Client: The target is the PhnA protein from Zooshikella.

Target sequence: MAKGFQRDVLRKQQLENFTRELVRRYSAQCELCGARKTKLTVFEVPPVSTEINIEHCILLCETCLQQISHPKLRNIDHWRCLATAVWSEHLAAQVMAVMLTRYFAKEYDWAANLEDTLYLSPEADQWLSEIESFV

Starting nanobody: EVQLVESGGGLVQTGGSLRLSCTASGSNVRFIFMGWYRQVPGTQYELVAGINIKGKTAYEDSVKGRFTISRDNAKNTLYLQMNSLKPEDTGMYYCAGRSSRTRGLSWGQGTQVTVSS

Computed backbone of the complex, before any changes:
């Protein structure tokens, strides 16, 4: 009991420290839609491991978080931002954007067309394959 | 450093045509992807047309059959032929490219396209 509580507190503290560093690295904006001057929360890009890793974390605004978590709240026009995000300089953000693009490509032609232009690094391909294996 | 410079925008009547050009200046830069993005008032950027290093293209559904993207790798130039223009095509058009030397997309300054009724 006490050890589990301490690990939860430590994880939250480490994520908070990641927030400041990610803000410094990536210009204090949502790393998918580019929203600024809004609450930004650390999001762990799948697959989520037992150990936290800042290289797998991105900053997201509440809108992106809500739409990822609650399919009925989705506004597909919001996700047109993926056409920029799939080229992010931040590998974790790129991977998340590509994963979402592939998800929407099943139903939306614009996402399928975007997917056809992708030319990914070996590292991004490997990460995306790990997500697919985990499912 | 890579600089992208757009040209070819302007005012045109519905049904008219424009040809946008985008030239990359700087060292011998190879782009794995180039695209034309537009920003309309109150919206984020949307991809109008893109082309990757292998020549695969993508088009926004509303422009398919009317717009044609092409690139001249020898001149480091990207083109967008815009035919049968509609008022809905009005916006600021930006050239963008992803190269091995840059982090993320490099963006041009934009060129205004205005389609009147």
């Amino acid at each position: 009991m006490a050890k589990g509580f301490q690990r939860d507190v430590l994880r939250k503290q480490q994520l908070e420290n990641f927030t400041r560093e990610l803000v410094r690295r990536y210009s204090a904006q949502c790393e998918l839609c580019g929203a600024r001057k809004t609450k930004l929360t650390v999001f762990e890009v799948p697959p989520v491991s037992t150990e936290i890793n800042i290289e797998h974390c991105i900053l997201l605004c509440e809108t992106c978080l809500q739409q990822i978590s609650h399919p009925k709240l989705r506004n597909i026009d919001h996700w047109r931002c993926l056409a920029t995000a799939v080229w992010s300089e931040h590998l974790a953000a790129q991977v998340m954007a590509v994963m979402l693009t592939r998800y929407f490509a099943k139903e939306y032609d614009w996402a399928a067309n975007l997917e056809d232009t992708l030319y990914l690094s070996p590292e991004a391909d490997q990460w995306l394959s790990e997500i697919e294996s985990f499912v | 450093e890579v600089q992208l410079v757009e040209s070819g925008g302007g005012l045109v009547q519905t049904g008219g045509s424009l040809r946008l050009s985008c030239t990359a200046s700087g060292s011998n830069v190879r782009f794995i992807f180039m695209g034309w993005y537009r920003q309309v008032p109150g919206t984020q950027y949307e991809l109008v047309a893109g082309i990757n290093i292998k020549g695969k293209t993508a088009y926004e559904d509303s422009v398919k059959g009317r717009f044609t993207i092409s690139r001249d790798n020898a001149k480091n130039t990207l083109y967008l032929q815009m035919n049968s223009l509609k008022p809905e095509d009005t916006g600021m058009y930006y050239c963008a490219g992803r190269s091995s030397r840059t982090r993320g997309l490099s963006w041009g300054q934009g060129t205004q396209v205005t389609v009147s009724s």

Consultant: The structures and binding effects discussed here, however plausible, are predictions rather than measurements.

Client: Numbering sequentially along each chain, what do the nanobody mutations I32V, F33I and G50N do?

Consultant: They are predicted to weaken binding greatly, so the starting design remains our reference. Its F33, in CDR1, lies against target W87 and T117, while its I32 and G50 only graze the target. Losing the aromatic ring may be costly, but this mutant cannot be placed reliably, and no single mutation can be blamed.

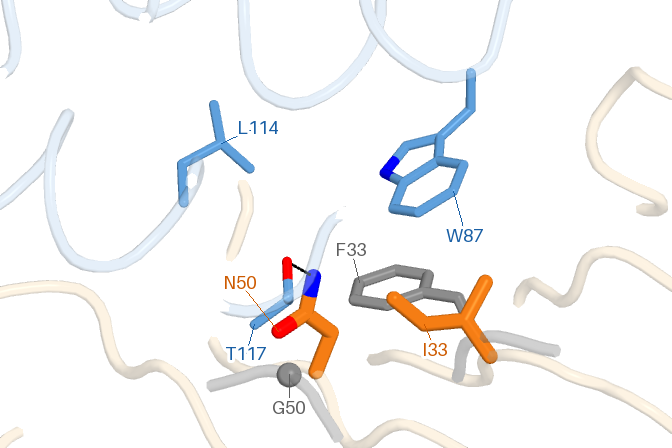
F33I and G50N near target W87, L114 and T117, with old side chains gray, new ones orange and target residues blue. The close-ups each come from a single predicted structure, whose polar contacts are dashed; a bond that most other predictions lack is treated as absent in the text.

Client: What about G50N, T57V and A58G, all in CDR2?

Consultant: Computed binding goes down sharply. Binder A58 rests against target N113, and glycine, lacking the methyl group, gives that up. Position 57 loses its faint contact with target T117, while position 50 still just brushes it. Elsewhere the binder gains packing with target Y119 and D116, but its L105 leaves target T84.

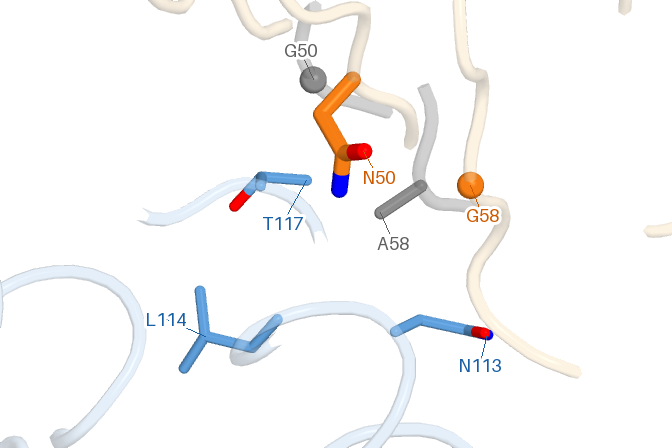
A58G and G50N beside target N113, L114 and T117.

Client: How does I32Y fare alone?

Consultant: This mutant is predicted to bind more tightly and becomes the reference. The isoleucine only skims target W87 and Y119, whereas the tyrosine settles against Y119. Its longer, aromatic side chain probably spans a gap between CDR1 and that target ring.

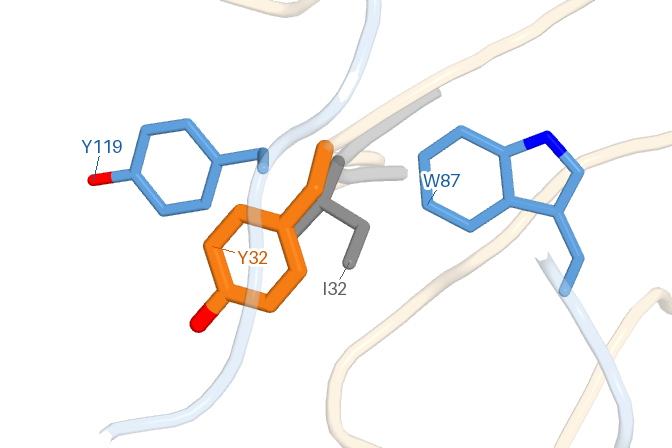
I32Y with target W87 and Y119.

Client: And F33Y, next door?

Consultant: Predicted affinity decreases steeply, so F33 stays. The tyrosine still meets target W87 and T117, but the binder shifts, and its N52 loses a hydrogen bond to the backbone of target T117. In this sequence, accommodating the extra hydroxyl seems to disturb the neighboring contacts.

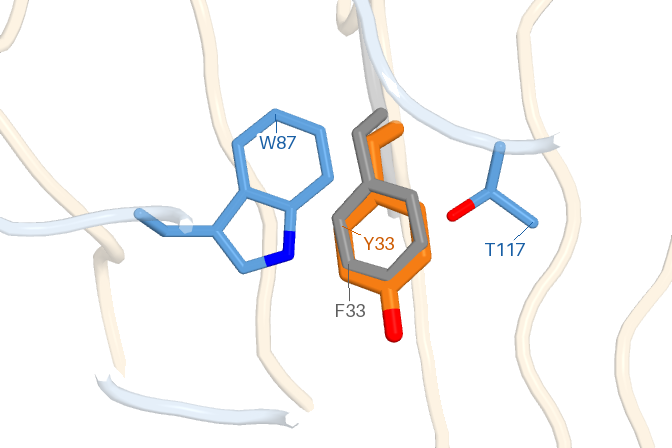
F33Y with target W87 and T117.

Client: What happens with I53L, A58G and L105I?

Consultant: The mutant is far inferior by the score. Leucine at 53 preserves the contact with target Y119, but glycine at 58 hardly reaches target N113, and isoleucine at 105 holds target W87 while letting go of T84. The hydrogen bond from binder N52 also disappears. These losses may add up, although each mutation looks conservative.

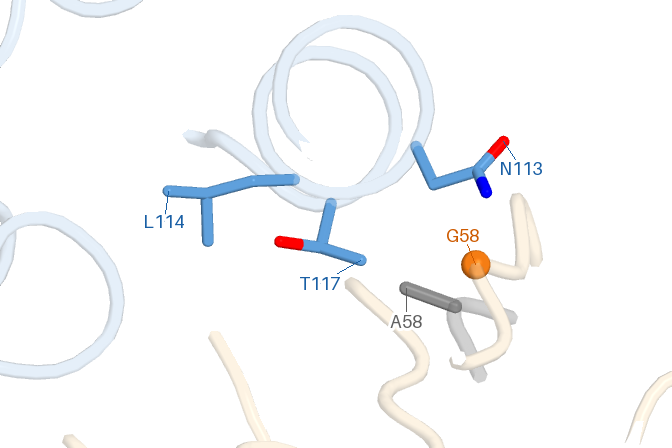
A58G near target N113, L114 and T117.

Client: Suppose F33Y comes with A58V and R98Q.

Consultant: Predicted affinity increases, and all three enter the reference. Where alanine at 58 meets only target N113, valine nestles among target W110, N113, L114 and T117. Positions 33 and 98 keep their partners, including target W87. Better filling of a partly hydrophobic patch by valine is a plausible explanation, though its effect is not isolated. F33Y is evidently tolerable in this company.

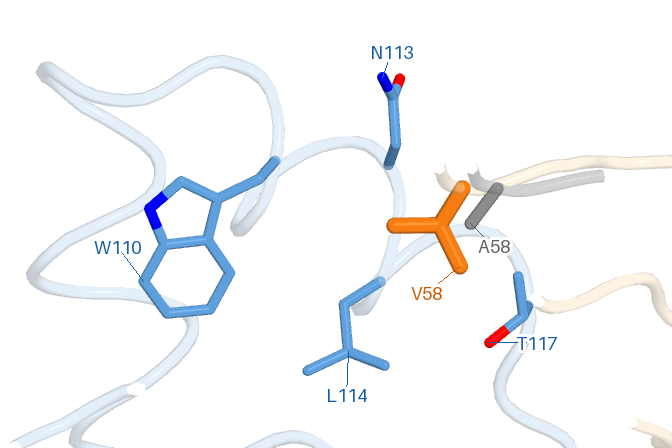
A58V among target W110, N113, L114 and T117.

Client: What do N52L, T57I and L105F give?

Consultant: A mutant predicted to bind much more weakly, with no dependable bound arrangement. In the reference, binder N52 hydrogen-bonds to the backbone of target T117, which a leucine side chain cannot do. Binder L105 lies against target W87, where a rigid ring might fit poorly, and binder T57 is peripheral. Any cause is an inference from the old contacts.

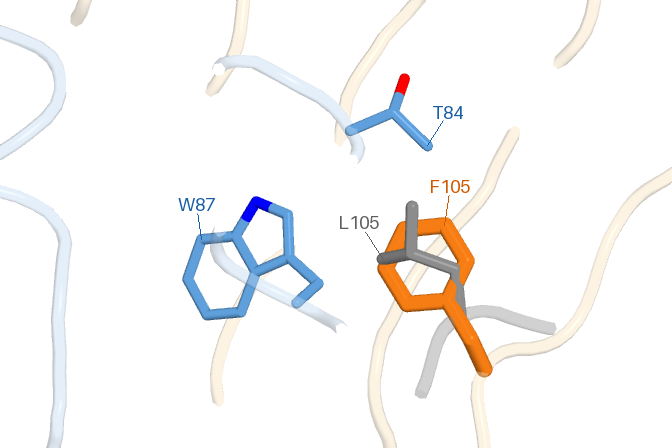
L105F overlaid on the reference pose, with target T84 and W87.

Client: Does R101T in CDR3 matter?

Consultant: Computed binding is essentially unchanged, and the reference keeps R101. Neither side chain makes a lasting contact with the target, which fits the result. Elsewhere, binder Y37 picks up target T84 while binder K54 loses target Y119.

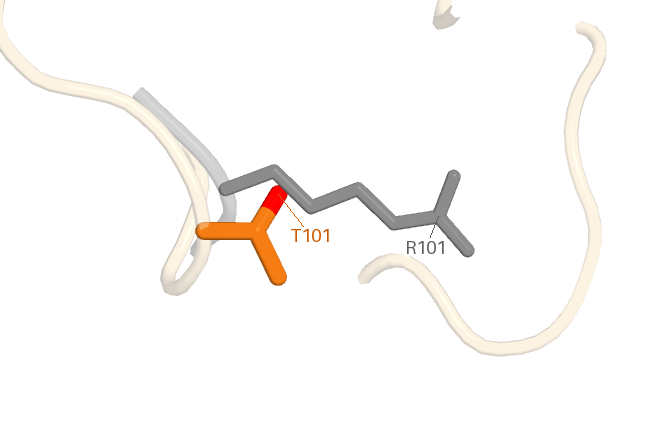
R101T, with no target residue near enough to draw.

Client: How about K54F, Y59M and G104H?

Consultant: Together they are predicted to weaken binding severely, and the new contacts are too uncertain to read. Beforehand, binder K54 leans on target Y119, binder Y59 grazes target W110, and binder G104 skims target W87, S88 and E89. A histidine may not fit where glycine approaches the target, but the other mutations could also be responsible.

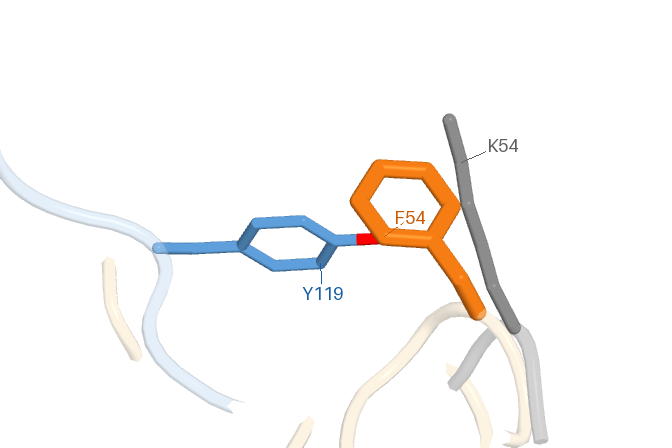
K54F overlaid on the reference pose, with target Y119.

Client: And Q98L by itself?

Consultant: It is inferior by the score, so glutamine stays. Both side chains sit against target W87, and the contacts do not explain the difference. The position may prefer a polar group, even beside a tryptophan.

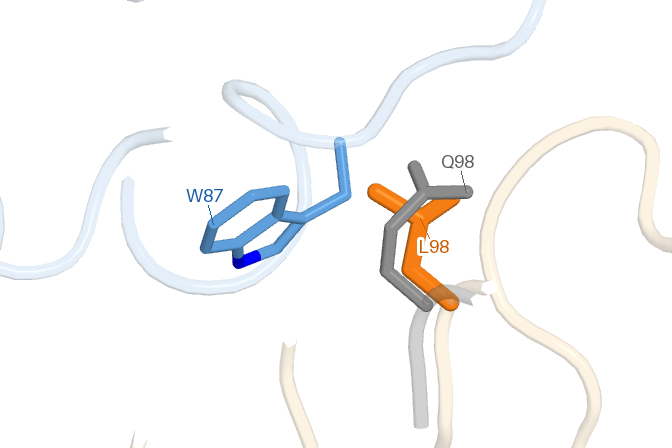
Q98L beside target W87.

Client: What comes of F31I, Y32L and T102R?

Consultant: Computed binding goes up, making this the new reference. Position 31 has no steady contact either way, and leucine at 32 retains target Y119, so that contact does not require an aromatic ring. The new R102 just reaches target E89, and binder R103 gains packing against target L91. Added positive charge near the glutamate may help, but the credit belongs to the set.

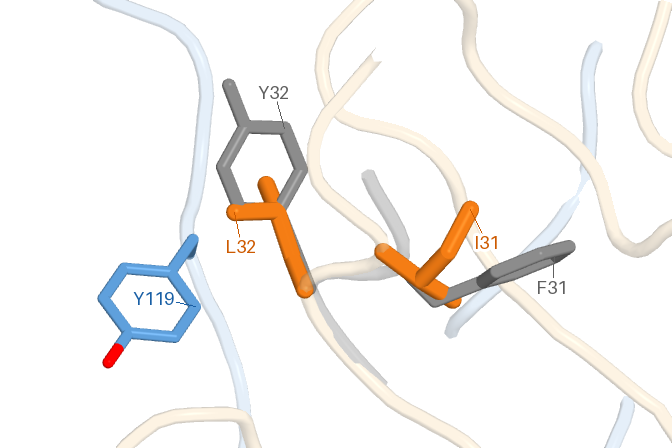
Y32L and F31I with target Y119.

Client: What is the effect of Y33K, Y59A and G104M?

Consultant: Predicted affinity decreases greatly, and no trustworthy complex emerges. In the reference, binder G104 forms a backbone-to-backbone hydrogen bond with target W87, a close approach that methionine could obstruct. Lysine at 33 also puts a flexible, charged chain in place of the ring covering target W87 and T117. Binder Y59 has only a faint contact with target W110 to lose.

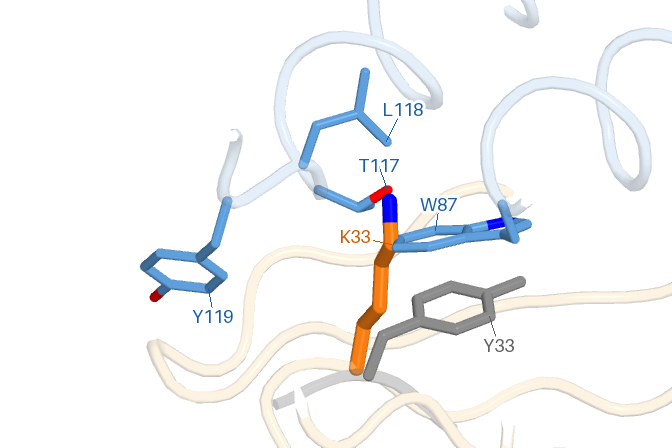
Y33K overlaid on the reference pose, with target W87, T117, L118 and Y119.

Client: And T57R, Q98R and L105W?

Consultant: This mutant is predicted to bind far more weakly, again without a reliable placement. Binder Q98 and L105 both touch target W87, so enlarging them together might crowd it, while binder T57 scarcely meets target N113. Arginine at 98 is accommodated in the starting design, which argues against blaming it alone.

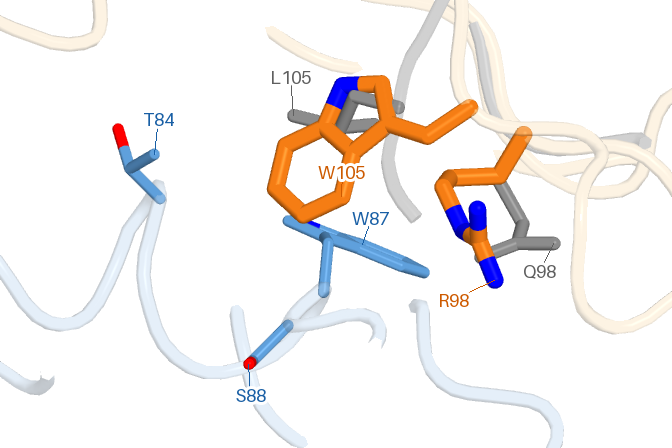
Q98R and L105W overlaid on the reference pose, with target T84, W87 and S88.

Client: What if Y33F restores the original residue?

Consultant: The two are about level by the score, and Y33 is retained. Either ring lies against target W87 and T117, and the mutant adds a contact between binder Y37 and target T84. The hydroxyl appears dispensable here, so the earlier penalty for F33Y probably depends on the surrounding sequence.

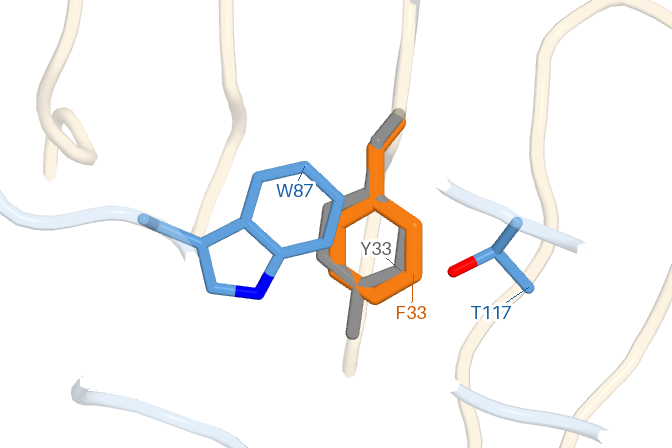
Y33F with target W87 and T117.

Client: How do R103H, G104T and L105I turn out?

Consultant: Computed binding goes down a long way. Binder R103 lies along target S88, E89 and L91, whereas histidine moves to target L120 and S121. Threonine at 104 touches target E89 but loses the backbone bond to W87, although position 105 still meets that tryptophan. Binder V58 also loses target W110. New hydrogen bonds from binder Y37 and Q98 apparently cannot compensate for the rearranged CDR3 contacts.

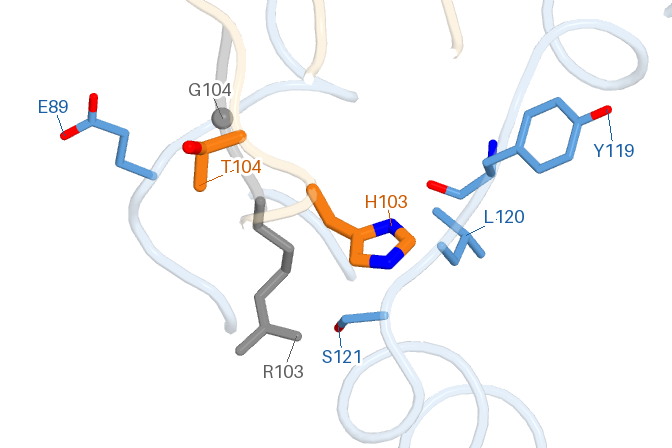
R103H and G104T, with the reference binder overlaid on the new pose, near target E89, Y119, L120 and S121.

Client: What does Q98T do?

Consultant: Predicted affinity holds roughly steady, and the reference keeps Q98. Threonine still contacts target W87, and its tolerance fits a preference for polar residues here. Binder R103 loses target E89 and L91, and binder G104 loses its backbone bond. Possibly offsetting this, binder R101 gains packing with target Y119 and L120 and a hydrogen bond to the latter's backbone.

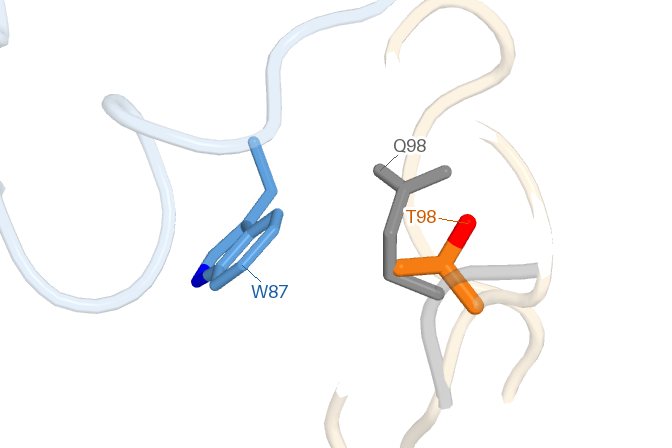
Q98T beside target W87.

Client: And K56R?

Consultant: It makes no appreciable difference to computed binding and is not carried forward. Lysine and arginine carry the same charge, and both only brush target D116 and T117.

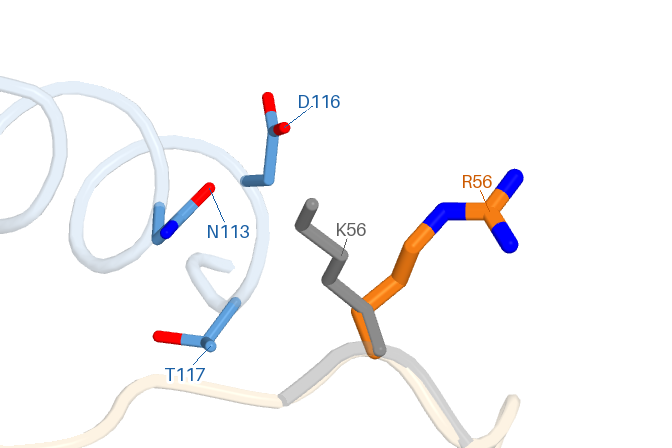
K56R near target N113, D116 and T117.

Client: What about K56R combined with V58F and R103H?

Consultant: That combination is far inferior by the score. Arginine at 56 now rests on target D116, and phenylalanine at 58 keeps valine's target partners, W110, N113 and L114. However, histidine at 103 has no stable contact, binder G104 loses its backbone bond, and binder Y37 loses packing with target A83, although binder R101 again reaches target Y119 and L120. Since K56R alone is neutral, suspicion falls on the lost arginine, the bulkier ring, or both.

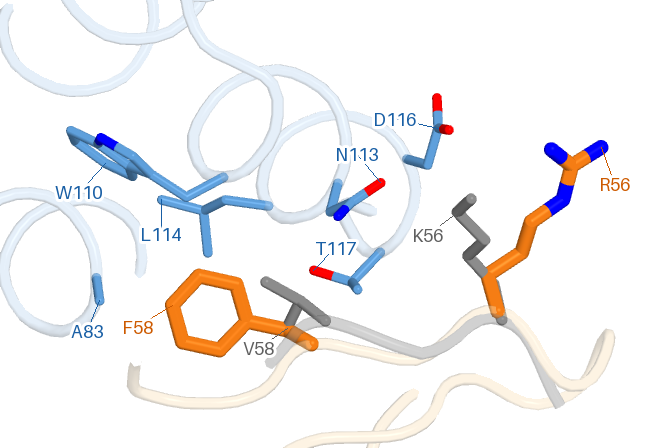
V58F and K56R with target W110, N113, L114, D116 and T117.

Client: Which design is best overall?

Consultant: The current reference, which is predicted to bind far more tightly than the start and has a confidently modelled interface. It carries F31I, I32L, F33Y, A58V, R98Q and T102R.

Final nanobody: EVQLVESGGGLVQTGGSLRLSCTASGSNVRILYMGWYRQVPGTQYELVAGINIKGKTVYEDSVKGRFTISRDNAKNTLYLQMNSLKPEDTGMYYCAGQSSRRRGLSWGQGTQVTVSS

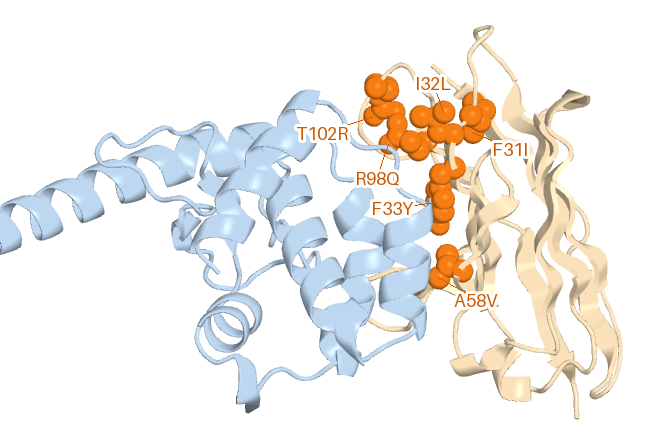
The whole final complex, with the target pale blue, the binder pale orange and side chains that differ from the start as orange spheres.

Client: So what does this target want from a binder?

Consultant: The predictions favor covering its aromatic residues W87 and Y119. Around target W87, they favor phenylalanine or tyrosine at binder position 33, leucine at 105, and glutamine or threonine over leucine at 98. Glycine at 104 allows a backbone hydrogen bond to the same tryptophan. Target Y119 is met by binder I53 and by a side chain at 32 with enough reach, such as leucine or tyrosine.

Nearby, they favor valine at 58 against target W110, N113 and L114, and arginine at 103 along target S88, E89 and L91. Hydrogen bonds to the target backbone complete the final model, from binder N52 to target D116 and from framework Y37 to target A83, which binder L47 also contacts.

They disfavor combinations that remove the ring at 33, shrink 58 to glycine, or replace N52, R103, G104 or L105. Those warnings come from grouped mutations, so individual blame is uncertain, and position 33 shows that the same swap can fare differently as the rest of the binder changes.